The surface covered on this target, an ATP-binding sugar transporter, centres on a stretch of strands and their connecting loop, where aliphatic side chains and glycines lie beside an arginine. Helices and loops rich in aspartate border it. The binder is a 120-residue nanobody.

Target sequence, possibly a single domain: MPLPLKKAVDSLFNRCGTIGNYQGRGVLFLLIEPDEVVGVGFVKAHTDTHFMKIRMSDAPDLAVGDTIETDAVTYRVHKEPVKDIHNLVWSVDVLCN

Starting nanobody: QVQLQESGGGLVQAGGSLRLSCAASGSISSSDNLGWYRQAPGKQRELVAAIFPSGTLGYANSVKGRFTISRDNAANTVYLQMNSLKPEDTAVYYCNVASYSGRRTYDNYWGQGTQVTVSS

A model of the two together, with the target as the first chain:
Amino acid sequence: MPLPLKKAVDSLFNRCGTIGNYQGRGVLFLLIEPDEVVGVGFVKAHTDTHFMKIRMSDAPDLAVGDTIETDAVTYRVHKEPVKDIHNLVWSVDVLCN
Amino acid sequence: QVQLQESGGGLVQAGGSLRLSCAASGSISSSDNLGWYRQAPGKQRELVAAIFPSGTLGYANSVKGRFTISRDNAANTVYLQMNSLKPEDTAVYYCNVASYSGRRTYDNYWGQGTQVTVSS
């Protein structure tokens, strides 16, 4: 695994990440909004669904049904988390309550 | 194993600053998260700031730009510098060490807390 890639991931999460509580431990995540659907005939029916990036070092055992709690909302892992090709970052579909 | 003692809380006017300290005794692993949580009356305890093993820092959105977490390894102490305080920051603040013990299990060590009260 290239050493500069891990440092780049850590730098991105340090600069842009938000903290959440995962099973009593802090994690950094990035909340990635999909392209907004615009138009009179379209309803934003998916307002509770979000795309999230989480460092694998923060949550090595991340699984469907796990929660990430913040001061504003709690996110729940909706689908099986997907690893990136370098095994550094989870890509996760989450629901808000 | 680890004992934590917070200090530095008190009463402060809105817009003011406080610095919280958390003295640790005992062993902290290099793989542990260090953090500050807070709990306001009638609310759940929430994570405010953390230092991760990689050295990265994390903050709740409600405190970004106002709070700074840091540590002094020689003094075995974690700090929370709180600037531009608001009445919404009123809470008991807890220092935390969180360890991953395997099998999806995390062990948490907590201090007794220090009260921060922000008057308008």

Numbering runs sequentially along each chain and follows no antibody scheme. All structures and binding outcomes here are computed estimates, untested by measurement.

Problem: The binder's Phe52, in CDR2, lies against the target's Ile19, Gly26, Val27, Leu28 and Asp58. What does F52E do?

Solution: The mutant is a far poorer predicted binder than the start and is set aside. No reliable complex emerges, plausibly because glutamate brings a negative charge onto a mostly nonpolar patch, next to the target's Asp58.

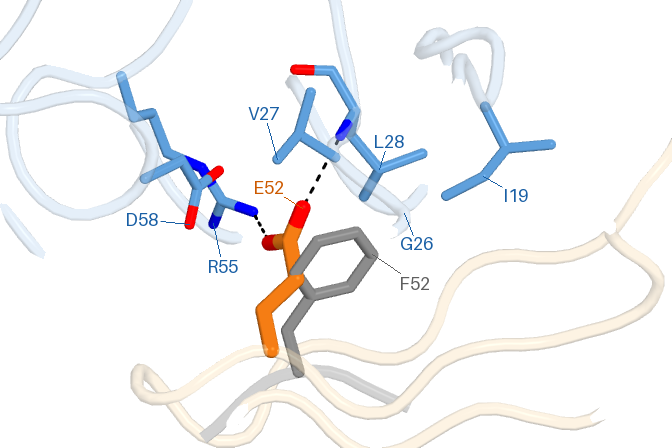
F52E near target Ile19, Leu28 and Asp58, with the old side chain gray, the new one orange and target residues blue. These views use one predicted model apiece and draw its polar contacts as dashes; the text follows the consensus of the predictions, so the two can differ.

Problem: How does the starting design respond to S99D and Y106A, both in CDR3?

Solution: It becomes a poorer predicted binder, so neither stays. The binder's Tyr106 rests on target Tyr22, Gln23 and Arg25, whereas alanine only grazes Gln23 and Arg25. Asp99 loses serine's faint contact with that arginine, which also loses its hydrogen bonds to binder Ser31 and Asn33. Loosening around Arg25 may be the cost, but either replacement could be responsible.

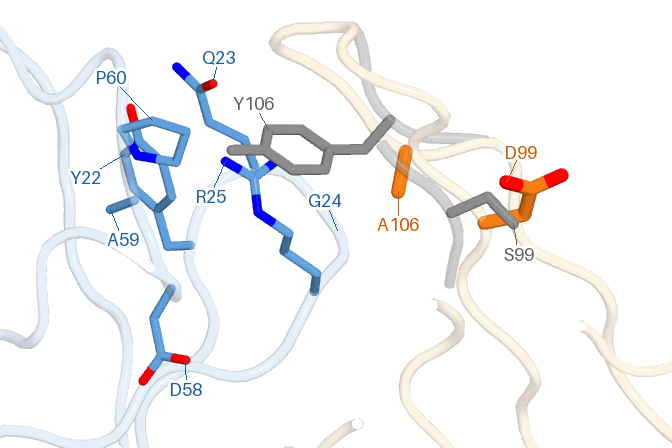
Y106A and S99D beside target Tyr22, Gln23 and Arg25.

Problem: What follows from the CDR2 replacements T56N and Y59N?

Solution: A poorer predicted binder results, and the start stands. The binder's Asn56 keeps threonine's contacts with target Asn14 and Arg55 but not Asp10, while Asn59, like tyrosine, only brushes target Ile19. Hydrogen bonds from binder Ser31, Leu57 and Lys64 also disappear. The effects of the two replacements cannot be separated.

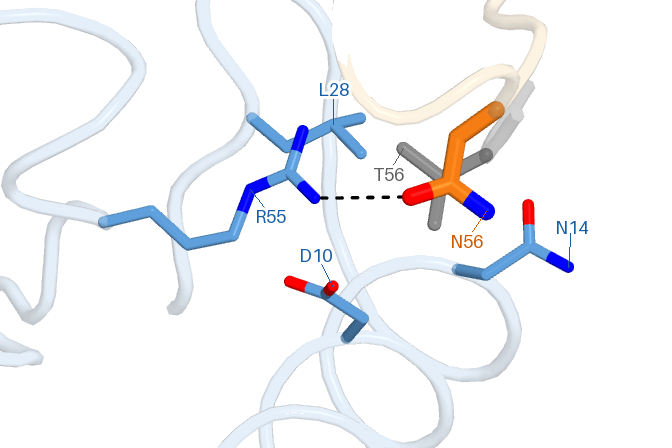
T56N with target Asp10, Asn14 and Arg55.

Problem: What happens with proline in CDR3, as Y106P?

Solution: Predicted binding is about the same, and tyrosine is retained. The binder's Pro106 sits against target Gly24 and Arg25, giving up Tyr22 and Gln23, while binder Tyr100 lets go of target Pro60 and Asp61. Proline's ring may cover Arg25 well enough to stand in for tyrosine.

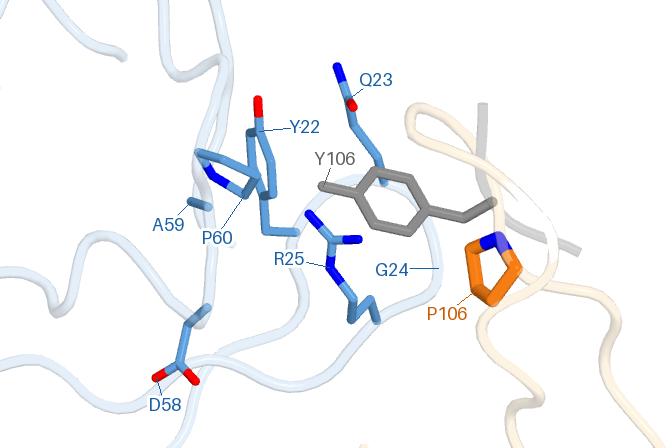
Y106P alongside target Tyr22, Gln23, Gly24 and Arg25.

Problem: How does T56G, which removes a CDR2 side chain, compare with the start?

Solution: It is a better predicted binder and becomes the best design so far. Threonine's packing on target Asp10 and Asn14 and its hydrogen bond to Arg55 give way to a light touch on Asn14. Binder Ser54 now meets Asp10, and binder Asn108 bonds to the backbone of target Gln23.

Glycine may let the loop settle differently. The hydrogen bonds from binder Ser31, Leu57 and Lys64 vanish here too, so their loss alone is unlikely to explain the T56N and Y59N result.

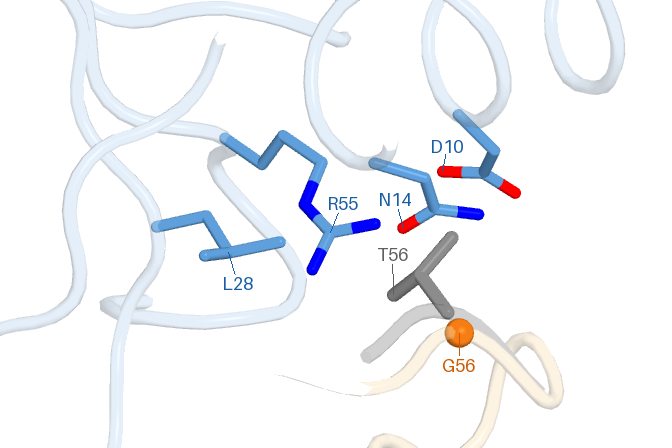
T56G facing target Asp10, Asn14 and Arg55.

Problem: With Gly56 carried forward, what do A98L and Y100F do in CDR3?

Solution: They make a far poorer predicted binder and are dropped. Beforehand, binder Ala98 lies on target Arg25 and binder Tyr100 on target Pro60; afterwards, the nanobody cannot be placed with confidence. Leucine may crowd the arginine, although the missing tyrosine hydroxyl could also matter.

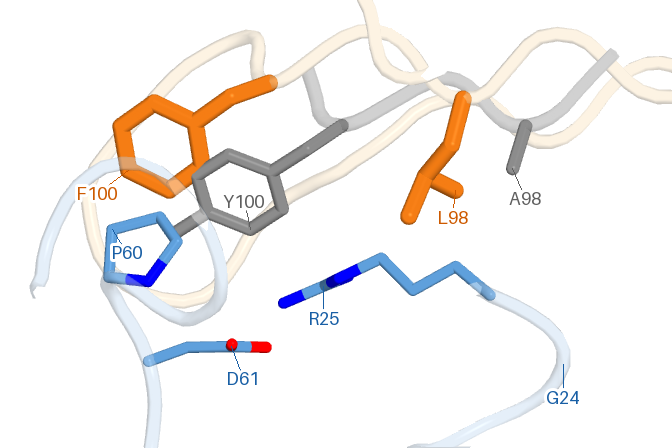
A98L and Y100F near target Arg25, Pro60 and Asp61.

Problem: What comes of pairing F52W in CDR2 with Y100K in CDR3?

Solution: This mutant is a much poorer predicted binder than the best design so far. With no dependable model of the complex, its contacts are unknown. Tryptophan may be too large for the patch around target Gly26 and Leu28, and lysine removes the ring lying on target Pro60, but neither is tested alone.

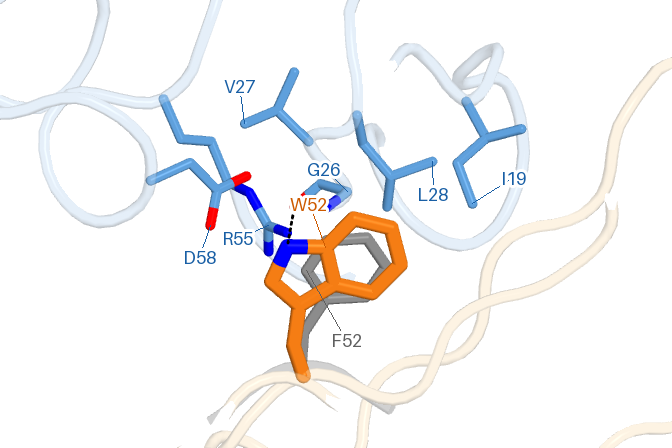
F52W with target Ile19, Gly26, Val27 and Leu28.

Problem: How does the Gly56 design fare with Y106T in CDR3?

Solution: It turns into a far poorer predicted binder, so Tyr106 stays. Tyrosine covers target Arg25, while threonine makes no lasting contact. Binder Asn33 also stops packing against Arg25, and binder Arg104 against target Asp61, although binder Tyr100 gains contact with Arg25. Together with the proline result, this suggests that position 106 needs to reach the arginine.

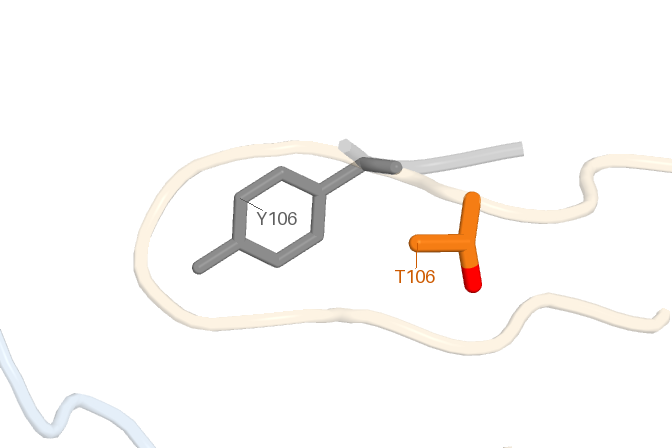
Y106T, with the old binder laid onto the new pose.

Problem: The binder's Leu57, in CDR2, now has no stable contact with the target. What is the effect of L57H?

Solution: The result is a poorer predicted binder, and leucine remains. Histidine does not engage the target either, but the bond between binder Asn108 and target Gln23 is lost. Local contacts do not explain the outcome.

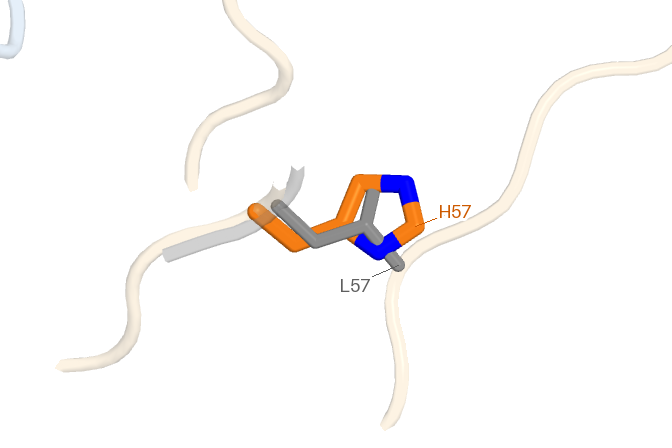
L57H on the binder.

Problem: What do R104G and N108I do together in CDR3?

Solution: They yield a better predicted binder, and both join Gly56 in the best design so far. Binder Arg104 leans on target Asp61, which glycine hardly reaches. Binder Ile108 trades asparagine's hydrogen bond to target Gln23 and packing on Gly24 for glancing contact with both. These thinner contacts do not account for the gain; a change in loop shape, from either replacement, is one possibility.

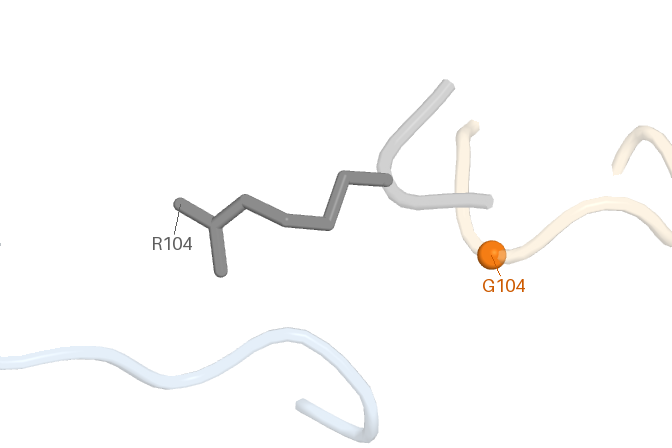
R104G, with the old binder superimposed on the new pose.

Problem: In this design, what does F52L do to predicted binding?

Solution: Leucine makes a better predicted binder and is carried forward. It keeps phenylalanine's contacts with target Gly26, Val27 and Leu28 while releasing Ile19 and Asp58, and binder Tyr100 regains its seat on target Pro60. A smaller hydrophobic side chain seems to fit this patch more comfortably.

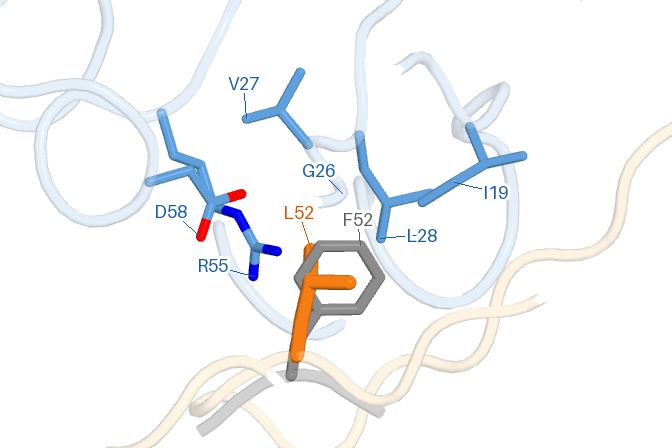
F52L over target Gly26, Val27 and Leu28.

Problem: How do the CDR3 replacements Y100Q and I108L fare?

Solution: The mutant is a comparable predicted binder, and neither is adopted. Binder Gln100 only skims target Pro60, where tyrosine lies firmly, and Leu108 covers target Gly24 as isoleucine does. New contacts from binder Ala60 and Ser62 to target Asp71 may offset the missing ring.

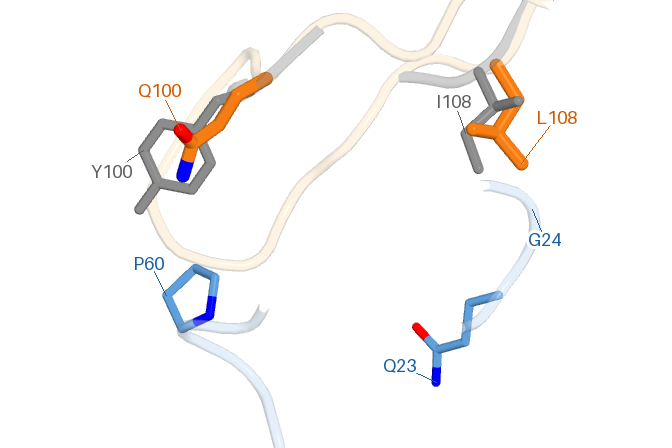
I108L and Y100Q near target Gln23, Gly24 and Pro60.

Problem: What if two binder glycines become lysines, in G56K and G104K?

Solution: The design is then a poorer predicted binder, so the glycines stay. Lys56 lies against target Asn14 and bonds to its backbone, and Lys104 reaches target Pro60 and Asp61. However, binder Ser54 loses its packing on target Asp10 and a hydrogen bond to Asn14, and binder Leu52 swaps target Val27 for Ile19. The long side chains may gain their contacts by displacing better ones.

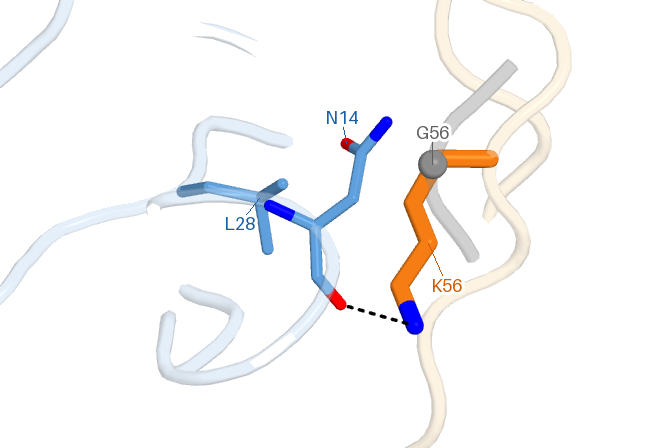
G56K beside target Asn14 and Leu28.

Problem: What is the outcome of S101G in CDR3?

Solution: Predicted binding is essentially unchanged, and serine is kept. Neither residue touches the target consistently, which fits a position outside the interface.

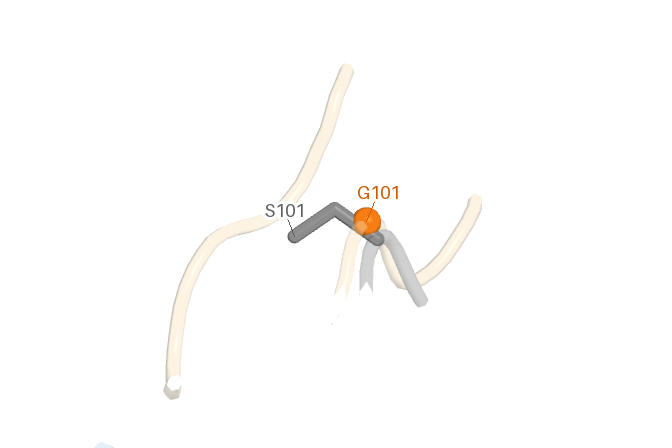
S101G on the binder.

Problem: How does N33Q in CDR1, combined with L52I in CDR2, compare with the best design so far?

Solution: It is a poorer predicted binder and is discarded. Binder Gln33 preserves asparagine's packing on target Arg25 and its bond to the Gly26 backbone. Binder Ile52 still meets target Gly26 and Leu28 but exchanges Val27 for Ile19. Isoleucine's branching near the backbone may fit less well, though the longer glutamine could also contribute.

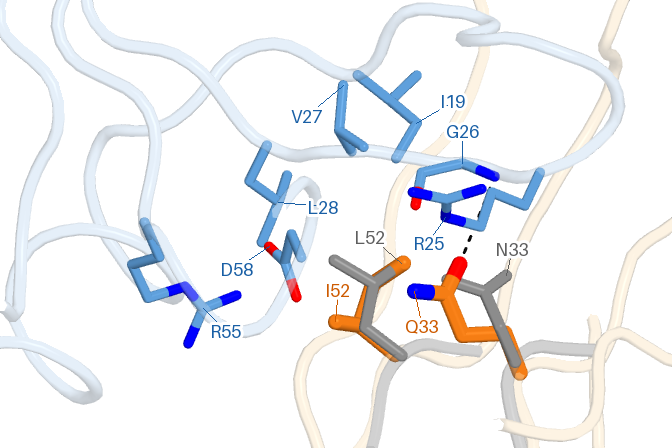
L52I and N33Q with target Ile19, Arg25, Gly26, Val27 and Leu28.

Problem: The binder's Ala50, in CDR2, touches target Ile19. What does A50T do?

Solution: A far poorer predicted binder results, and alanine stays. Threonine keeps the Ile19 contact and adds target Gly26. The space probably suits only a small side chain, so added bulk or a buried hydroxyl could outweigh the extra contact.

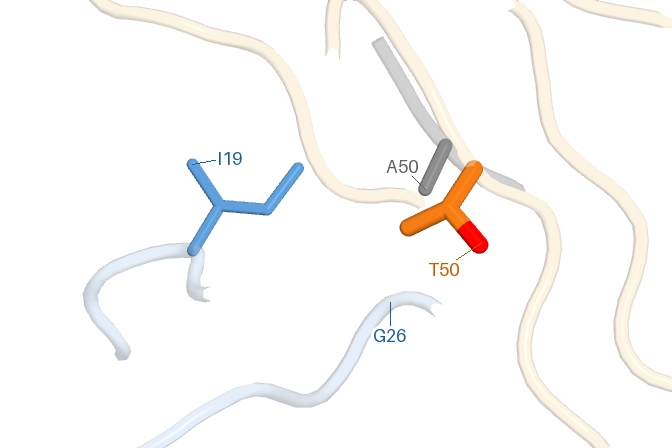
A50T next to target Ile19 and Gly26.

The best design overall carries F52L, T56G, R104G and N108I. It is a far better predicted binder than the start, with a confidently modelled interface.

Final nanobody: QVQLQESGGGLVQAGGSLRLSCAASGSISSSDNLGWYRQAPGKQRELVAAILPSGGLGYANSVKGRFTISRDNAANTVYLQMNSLKPEDTAVYYCNVASYSGRGTYDIYWGQGTQVTVSS

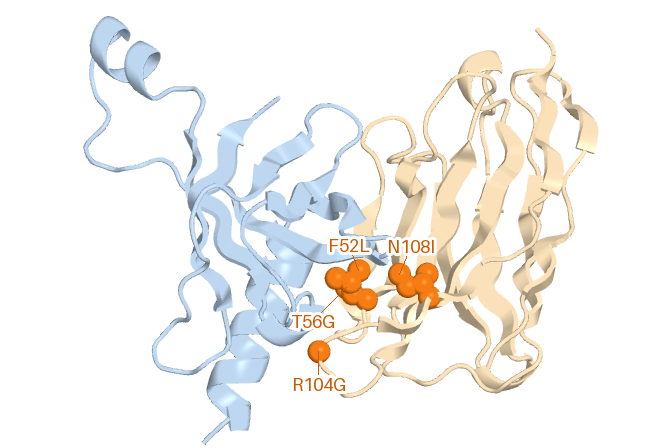
The whole final complex, with the target pale blue, the binder pale orange and side chains that differ from the start as orange spheres.

The predictions favor a binder that fits closely along the target from Ile19 to Leu28. On the nanobody, that means a small Ala50 against target Ile19 and a medium-sized hydrophobic Leu52 over target Gly26, Val27 and Leu28. Binder Asn33, Ala98 and Tyr106 surround target Arg25, and a ring at 106, tyrosine or proline, does best among the residues tried.

Polar binder residues supply the modelled hydrogen bonds: Asn33, Tyr37 and Asn96 to the target backbone from Gly24 to Gly26, and Ser54 to target Asn14 and Arg55, though none is tested alone. Glycine is favored at binder position 56, as is Gly104 paired with an aliphatic residue at 108, while position 101 accepts serine or glycine.

The predictions argue against negative charge at binder position 52, threonine at 50 or 106, and histidine at 57. Paired replacements also caution, less firmly, against tryptophan or isoleucine at 52, extra bulk at 98, and lysines at 56 and 104.